The target is a bacterial protein containing an HTH cro/C1-type domain, and the sequence shown may cover only part of it. Its binding site is mostly helical, with aromatic and aliphatic side chains bordered by charged ones.

Target sequence: MANKVKLIPFSQIEKRWMKNPEFRRIIKEREPYFNVVRQLVKERIKQKRTQEYMAKKTGLRQEAISAMESLRREPQLSTLYKYATALGVKVLKLS

Starting design, an 86-residue minibinder with three helices: MSERLKELKREIAEALEELADETKELELDENLRILNKFYDFLEVQGRAIREGGPSFTPEDLEEGLEYLREAVEEARKEKEEEEEEE

Structure prediction before any mutation:
């Protein structure tokens, strides 16, 4: 609790954005990547590993780790593999 | 016209990266969702610039930027308060 960052409620802005059909289309396009990346980021946080640790372990730049985690860029399969391997993750659910 | 929208998009991208950095080590279901939605928002603007077609309005971009700047300030304030308490 002490380290939790409070973010202002986003839902009102999101509701307006969802009226844009192009926005809805892009969400659908990227949803599978978001689901996979979310599982990996949750595991990194669970293990108390920093993004800096992940960059060192994978050989990727920290900017690339950050971009993947936020889905600024959709990761290549090799990037996902390196990231998962660095955490010892053997199986991810694709649903 | 497009110069102003490109500048707003750049400012949003910068604020978004700052928010991602400020929250990167936190337990993140809602934070990660918000970051992802902002990058989806920026992708709409990026496609409109590259390919033409519909985009968000300048008002939408200004609102998004204001939200992000407030969120960054809130994240920093919360860290500052925790440091003083410790």
């Amino acid at each position: 609790m002490a380290n939790k960052v409070k973010l202002i409620p986003f839902s009102q802005i999101e509701k307006r954005w969802m009226k844009n059909p192009e926005f809805r289309r892009i969400i659908k396009e990227r949803e599978p990547y978001f689901n996979v990346v979310r599982q990996l980021v949750k595991e990194r946080i669970k293990q108390k590993r920093t993004q800096e640790y992940m960059a060192k372990k994978t050989g990727l730049r920290q900017e690339a780790i950050s971009a993947m985690e936020s889905l600024r860029r959709e990761p290549q399969l090799s990037t996902l593999y390196k990231y998962a391997t660095a955490l010892g993750v053997k199986v991810l659910k694709l649903s | 016209m497009s110069e102003r929208l490109k500048e707003l998009k750049r400012e949003i991208a910068e604020a978004l990266e700052e928010l991602a950095d400020e929250t990167k080590e936190l337990e993140l279901d809602e934070n990660l969702r918000i970051l992802n939605k902002f990058y989806d928002f920026l992708e709409v603007q990026g496609r409109a610039i590259r390919e033409g077609g519909p985009s968000f309005t300048p008002e939408d971009l200004e609102e998004g930027l204001e939200y992000l700047r407030e969120a960054v300030e809130e994240a920093r304030k919360e860290k500052e308060e925790e440091e003083e308490e410790e």

All structures and binding effects described here are computed, and however plausible they seem, none has been measured. Each step changes the template, meaning the best binder so far, and is compared with it.

## Step 1: E27->L and D40->N

Binder loop residue E27 only grazes target I45. D40, in binder helix 2, lies against target F23, I26 and I27 and forms a salt bridge with R30. With both changes, predicted affinity goes up, and the variant becomes the template.

L27 rests on target V41 and E69, while N40 keeps the hydrophobic contacts of D40 and hydrogen-bonds to target R30. Leucine plausibly suits the nonpolar valine better than glutamate does, but neither change can be credited alone.

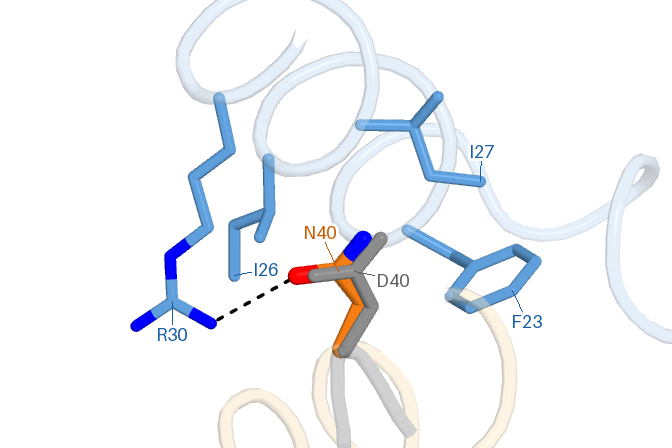
D40->N beside target F23, I26, I27 and R30, with the old side chain gray, the new one orange and target residues blue. The close-ups each come from a single predicted structure, whose polar contacts are dashed; some don't hold up in repeat predictions, and the text doesn't count them.

## Step 2: F38->L and N40->W

In binder helix 2, F38 touches target F10 and W17, and N40 hydrogen-bonds to target R30. The changes render the binder far less potent in predicted binding, and both are dropped.

L38 keeps the same partners. W40 loses the hydrogen bond and its contact with target F23, spreading across I26, I27, R30, E31 and F34. The indole may be too bulky here, or leucine may cover the target's aromatic rings less well than phenylalanine.

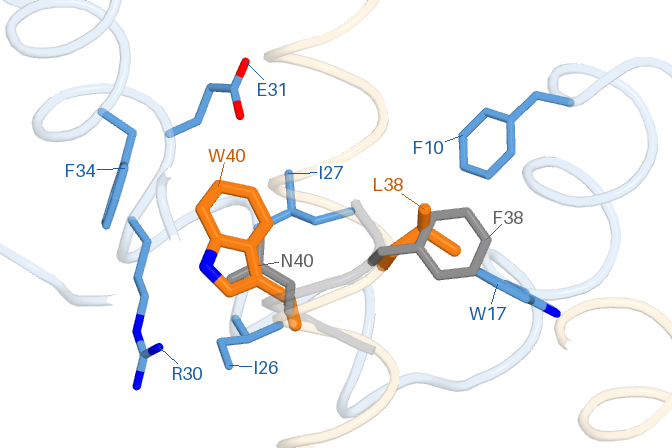
N40->W and F38->L with target F10, W17, I26, I27, R30, E31 and F34.

## Step 3: Y67->H

Y67, in binder helix 3, lies on target F10 and I13. For the Y67->H variant, binding is predicted to deteriorate, so tyrosine stays.

H67 reaches the same residues, but its smaller, more polar ring probably suits this hydrophobic patch less well. Elsewhere, binder R47 loses its salt bridge with target E22.

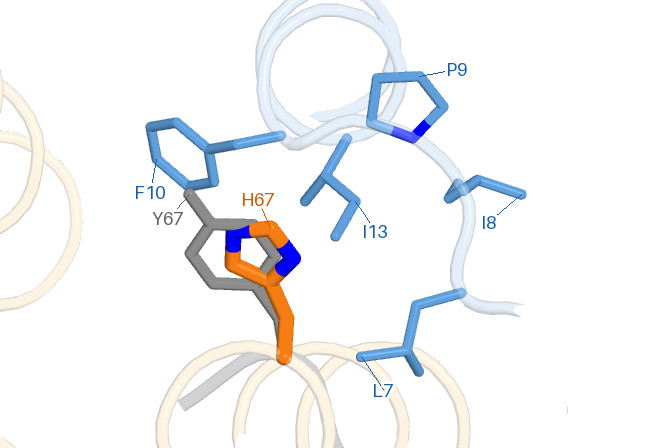
Y67->H with target L7, I8, P9, F10 and I13.

## Step 4: L27->Y and F41->W

Binder loop residue L27 contacts target V41 and E69, and F41 in binder helix 2 contacts target W17. In this variant, the modelled interaction is weakened, and the template is kept.

Y27 makes no lasting contact with the target, whereas W41 keeps target W17 and adds F23. Lost loop packing is a likely cost, although the larger ring at binder position 41 may also fit poorly.

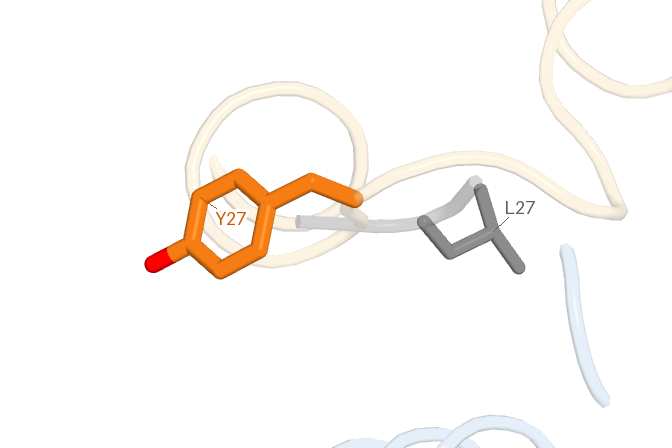
L27->Y, with the old binder overlaid on the new pose and no target residue near enough to draw.

## Step 5: R33->F and F56->Y

R33, in binder helix 2, forms a salt bridge with target E14, and binder loop residue F56 sits against target W17, N20 and F23. Predicted affinity is sharply down, and neither change is adopted.

F33 cannot form the salt bridge and only brushes target E14 and F34. Y56 hydrogen-bonds to the backbone of target W17 but leaves F23. The new bond apparently fails to offset the lost charge pair and aromatic packing, whose costs cannot be separated.

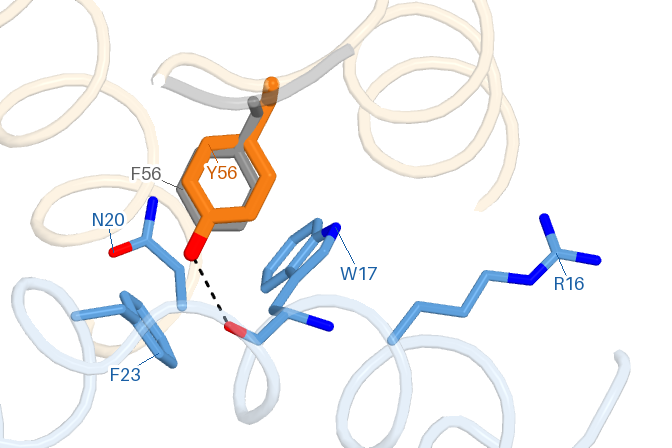
F56->Y with target R16, W17, N20 and F23.

## Step 6: E70->K

E70, in binder helix 3, touches target L7. The change leaves the binder about equally potent in predicted binding and is not carried forward.

K70 has no stable target partner, and the salt bridge from binder R47 to target E22 disappears again. Both contacts seem dispensable, which suggests that this bridge was not the main loss in step 3.

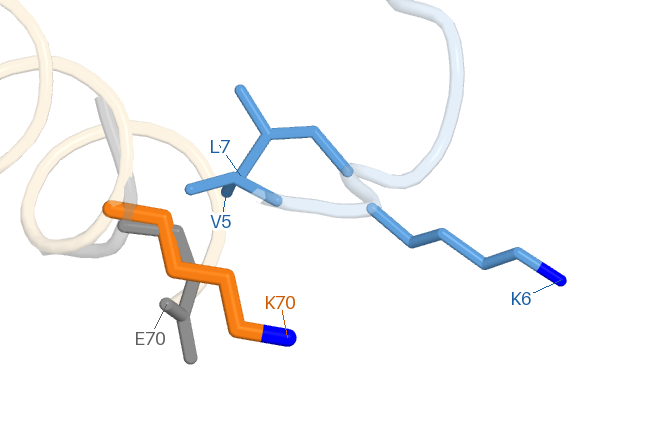
E70->K with target V5, K6 and L7.

## Step 7: N40->Q

N40, in binder helix 2, lies against target F23, I26 and I27 and hydrogen-bonds to R30. For the N40->Q variant, binding is expected to persist essentially unchanged, and the template retains asparagine.

Q40 shifts its packing to target I27 and R30 and preserves the hydrogen bond. The position appears to tolerate an extra methylene when the amide can still reach the arginine.

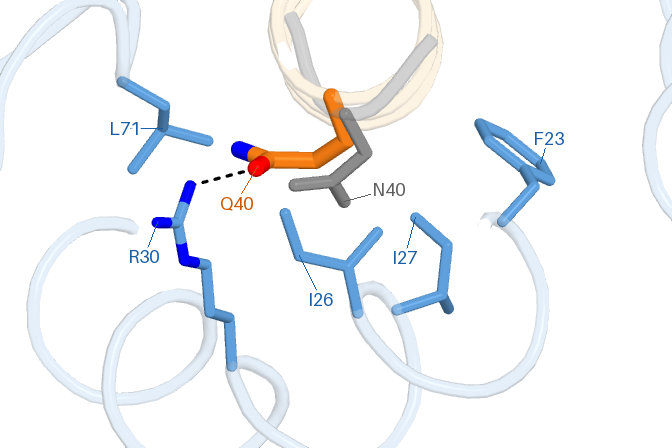
N40->Q with target F23, I26, I27, R30 and L71.

## Step 8: F41->Y

F41, in binder helix 2, rests on target W17. In the F41->Y variant, the computed interaction is weakened, so phenylalanine stays.

Y41 still touches target W17, and the contacts alone do not explain the result. One possibility is that the added hydroxyl gives up water without gaining a hydrogen-bond partner.

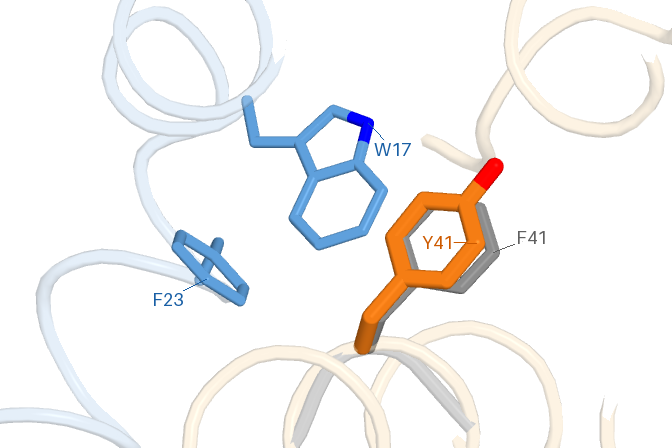
F41->Y with target W17 and F23.

## Step 9: L28->E and N40->D

Binder loop residue L28 has no consistent target contact, while N40 in helix 2 touches target F23, I26 and I27 and hydrogen-bonds to R30. Predicted affinity falls steeply, and the pair is discarded.

E28 also stays clear of the target. D40 restores the salt bridge with target R30 but loses I27, and binder L35 leaves target S70. A neutral amide may suit this partly hydrophobic spot better than a carboxylate, which is costlier to bury. L28 could also help shape the binder's loop.

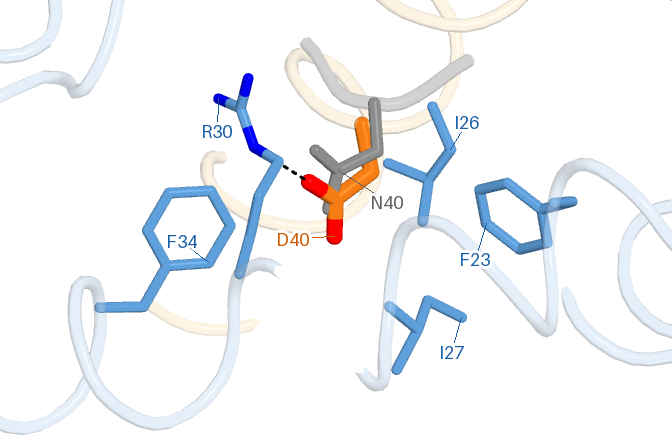
N40->D with target F23, I26, I27, R30 and F34.

## Step 10: L27->E and K37->E

Binder loop residue L27 contacts target V41 and E69. K37, in binder helix 2, runs along target F10, F23 and I27 and forms a salt bridge with E14. The changes render the binder far less potent in predicted binding, and the template stands.

The variant cannot be placed reliably on the target, so its contacts are unknown. Glutamate at binder position 37 would plausibly repel target E14, while L27->E removes a hydrophobic side chain, and either could contribute.

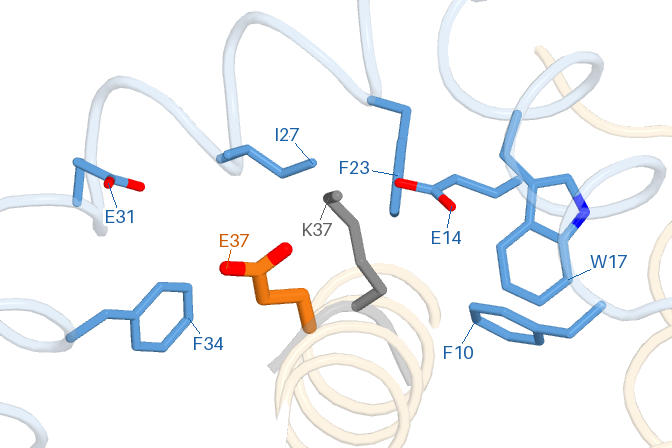
K37->E with target F10, E14, W17, F23, I27, E31 and F34.

## Step 11: F41->R and K79->R

F41, in binder helix 2, contacts target W17, whereas K79 in binder helix 3 has no regular target partner. For this variant, binding is predicted to deteriorate greatly, and both changes are set aside.

R41 still meets target W17, R79 remains off the interface, and binder N40 loses target F23. A charge placed against the aromatic patch is the likelier cause, though it is not tested alone.

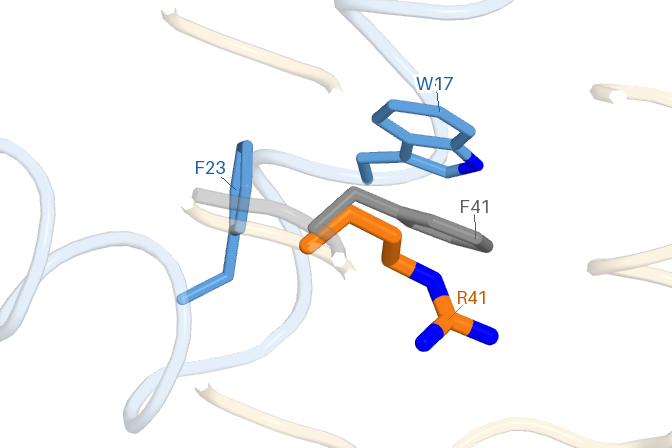
F41->R with target W17 and F23.

## Step 12: L27->I

Binder loop residue L27 sits on target V41 and E69. In the L27->I variant, the modelled interaction is preserved at about the same strength, and leucine is kept.

Binder I27 holds only target V41, which suggests that aliphatic contact with this valine is sufficient. Binder L35 parts from target S70, and binder E43 from target R30, without evident cost.

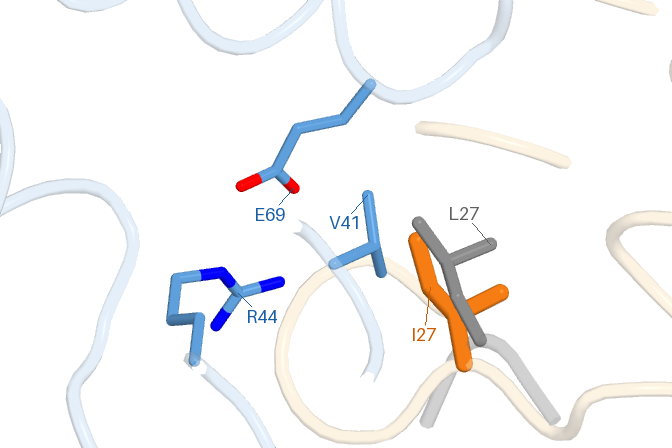
L27->I with target V41, R44 and E69.

## Step 13: Y39->R

Y39, in binder helix 2, lies against target S70, L71 and R72, where a helix gives way to a loop. Predicted affinity goes up, and R39 joins L27 and N40 in the new template.

R39 hydrogen-bonds to both the backbone and the side chain of target S70 while staying against L71 and R72. Binder L32 gains contact with target F34 and L71, although binder E43 loses target R30. Arginine's long chain and hydrogen-bond donors probably suit the oxygens exposed at this helix end, despite the nearby positive charge of target R72.

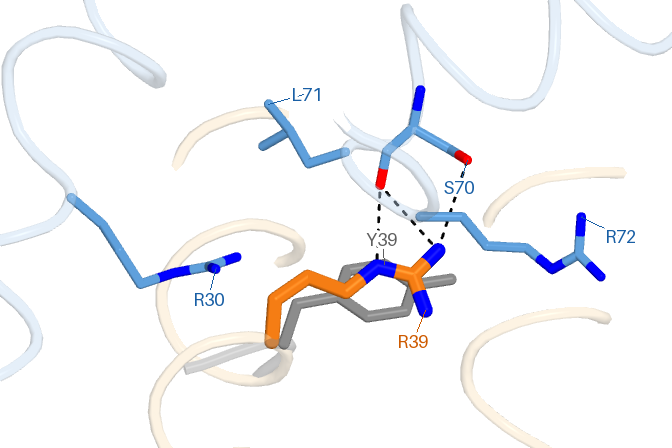
Y39->R with target R30, S70, L71 and R72.

## Step 14: V44->L and F56->L

V44, in binder helix 2, touches target E22, F23 and I26, and binder loop residue F56 covers target W17, N20 and F23. The changes render the binder less potent in predicted binding and are not kept.

L44 retains the partners of valine, but L56 no longer holds the target. As in step 5, a loss accompanies replacement of F56, suggesting that its ring matters, although neither step isolates it.

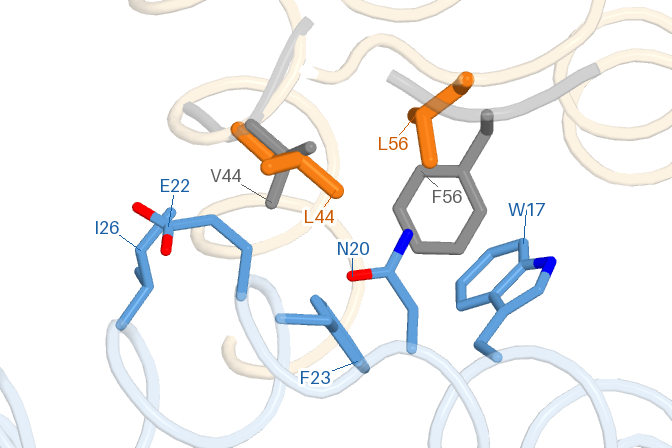
V44->L and F56->L with target W17, N20, E22, F23 and I26.

## Step 15: K77->W

K77, in binder helix 3, makes no sustained contact with the target. For the K77->W variant, binding is expected to remain much the same, and lysine stays.

W77 finds no lasting partner either. A large hydrophobic side chain presumably adds little outside the interface.

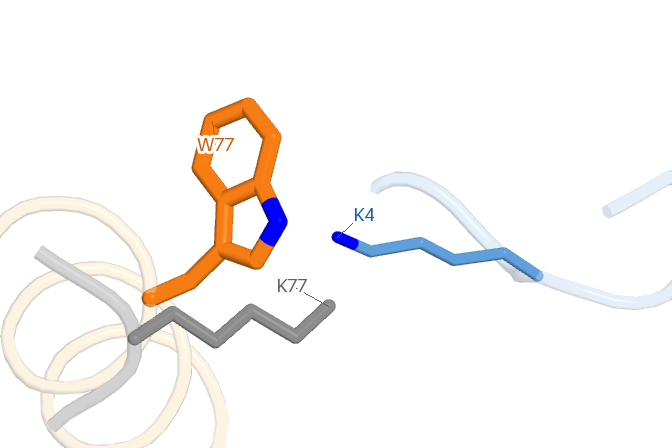
K77->W with target K4.

## Step 16: Y67->R

Y67, in binder helix 3, covers target F10 and I13. In the Y67->R variant, the predicted interaction is weakened, and the template is unchanged.

R67 touches the same residues, but binder R33 loses its salt bridge with target E14 and sits near the like-charged target R38. Binder K37 also leaves target F23 and I27. Together with the histidine result, this suggests that tyrosine's broad ring suits the patch and may help seat the binder.

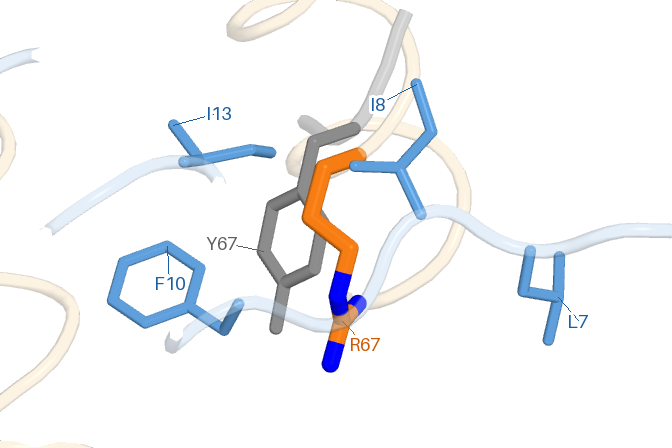
Y67->R with target L7, I8, F10 and I13.

## The final design

The best design is the template from step 13, carrying E27->L, Y39->R and D40->N. It is predicted to bind better than the starting design, and its interface is modelled with confidence.

Final sequence: MSERLKELKREIAEALEELADETKELLLDENLRILNKFRNFLEVQGRAIREGGPSFTPEDLEEGLEYLREAVEEARKEKEEEEEEE

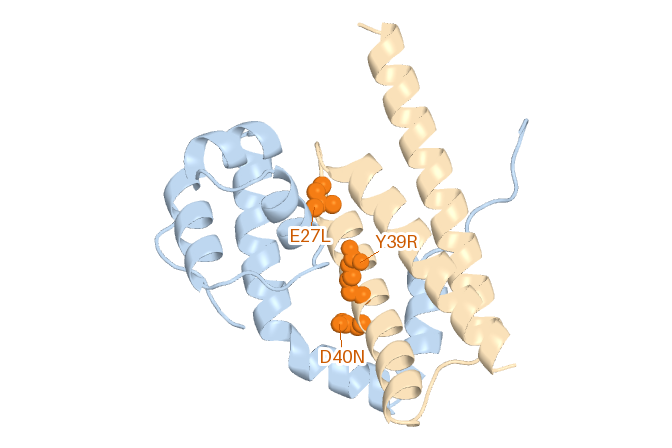
The whole final complex, with the target pale blue, the binder pale orange and the side chains that differ from the start as orange spheres.

## What the target wants from a binder

Binder helix 2 carries most of the modelled interface, supported by the flanking loops and helix 3. Over the hydrophobic surface formed by target F10, I13, W17 and F23, the predictions favor keeping the binder's aromatic F38, F41, F56 and Y67. Single changes support F41 and Y67, while the evidence for F38 and F56 comes from paired changes, as does that for positive R33 and K37 facing target E14.

Elsewhere on the binder, the predictions favor arginine at 39 to hydrogen-bond with target S70. They also lean toward a neutral amide at 40 beside target R30 and leucine or isoleucine at 27 against target V41. The changes tried at binder positions 70 and 77 make little predicted difference.

The predictions disfavor a hydroxyl at binder position 41 and histidine or arginine at 67, even though these side chains touch the same target residues as those they replace. With less certainty, they also argue against bulky rings at 27, 40 or 41, a charge at 41, acidic residues at 27, 28, 37 or 40, and loss of the salt bridges to target E14.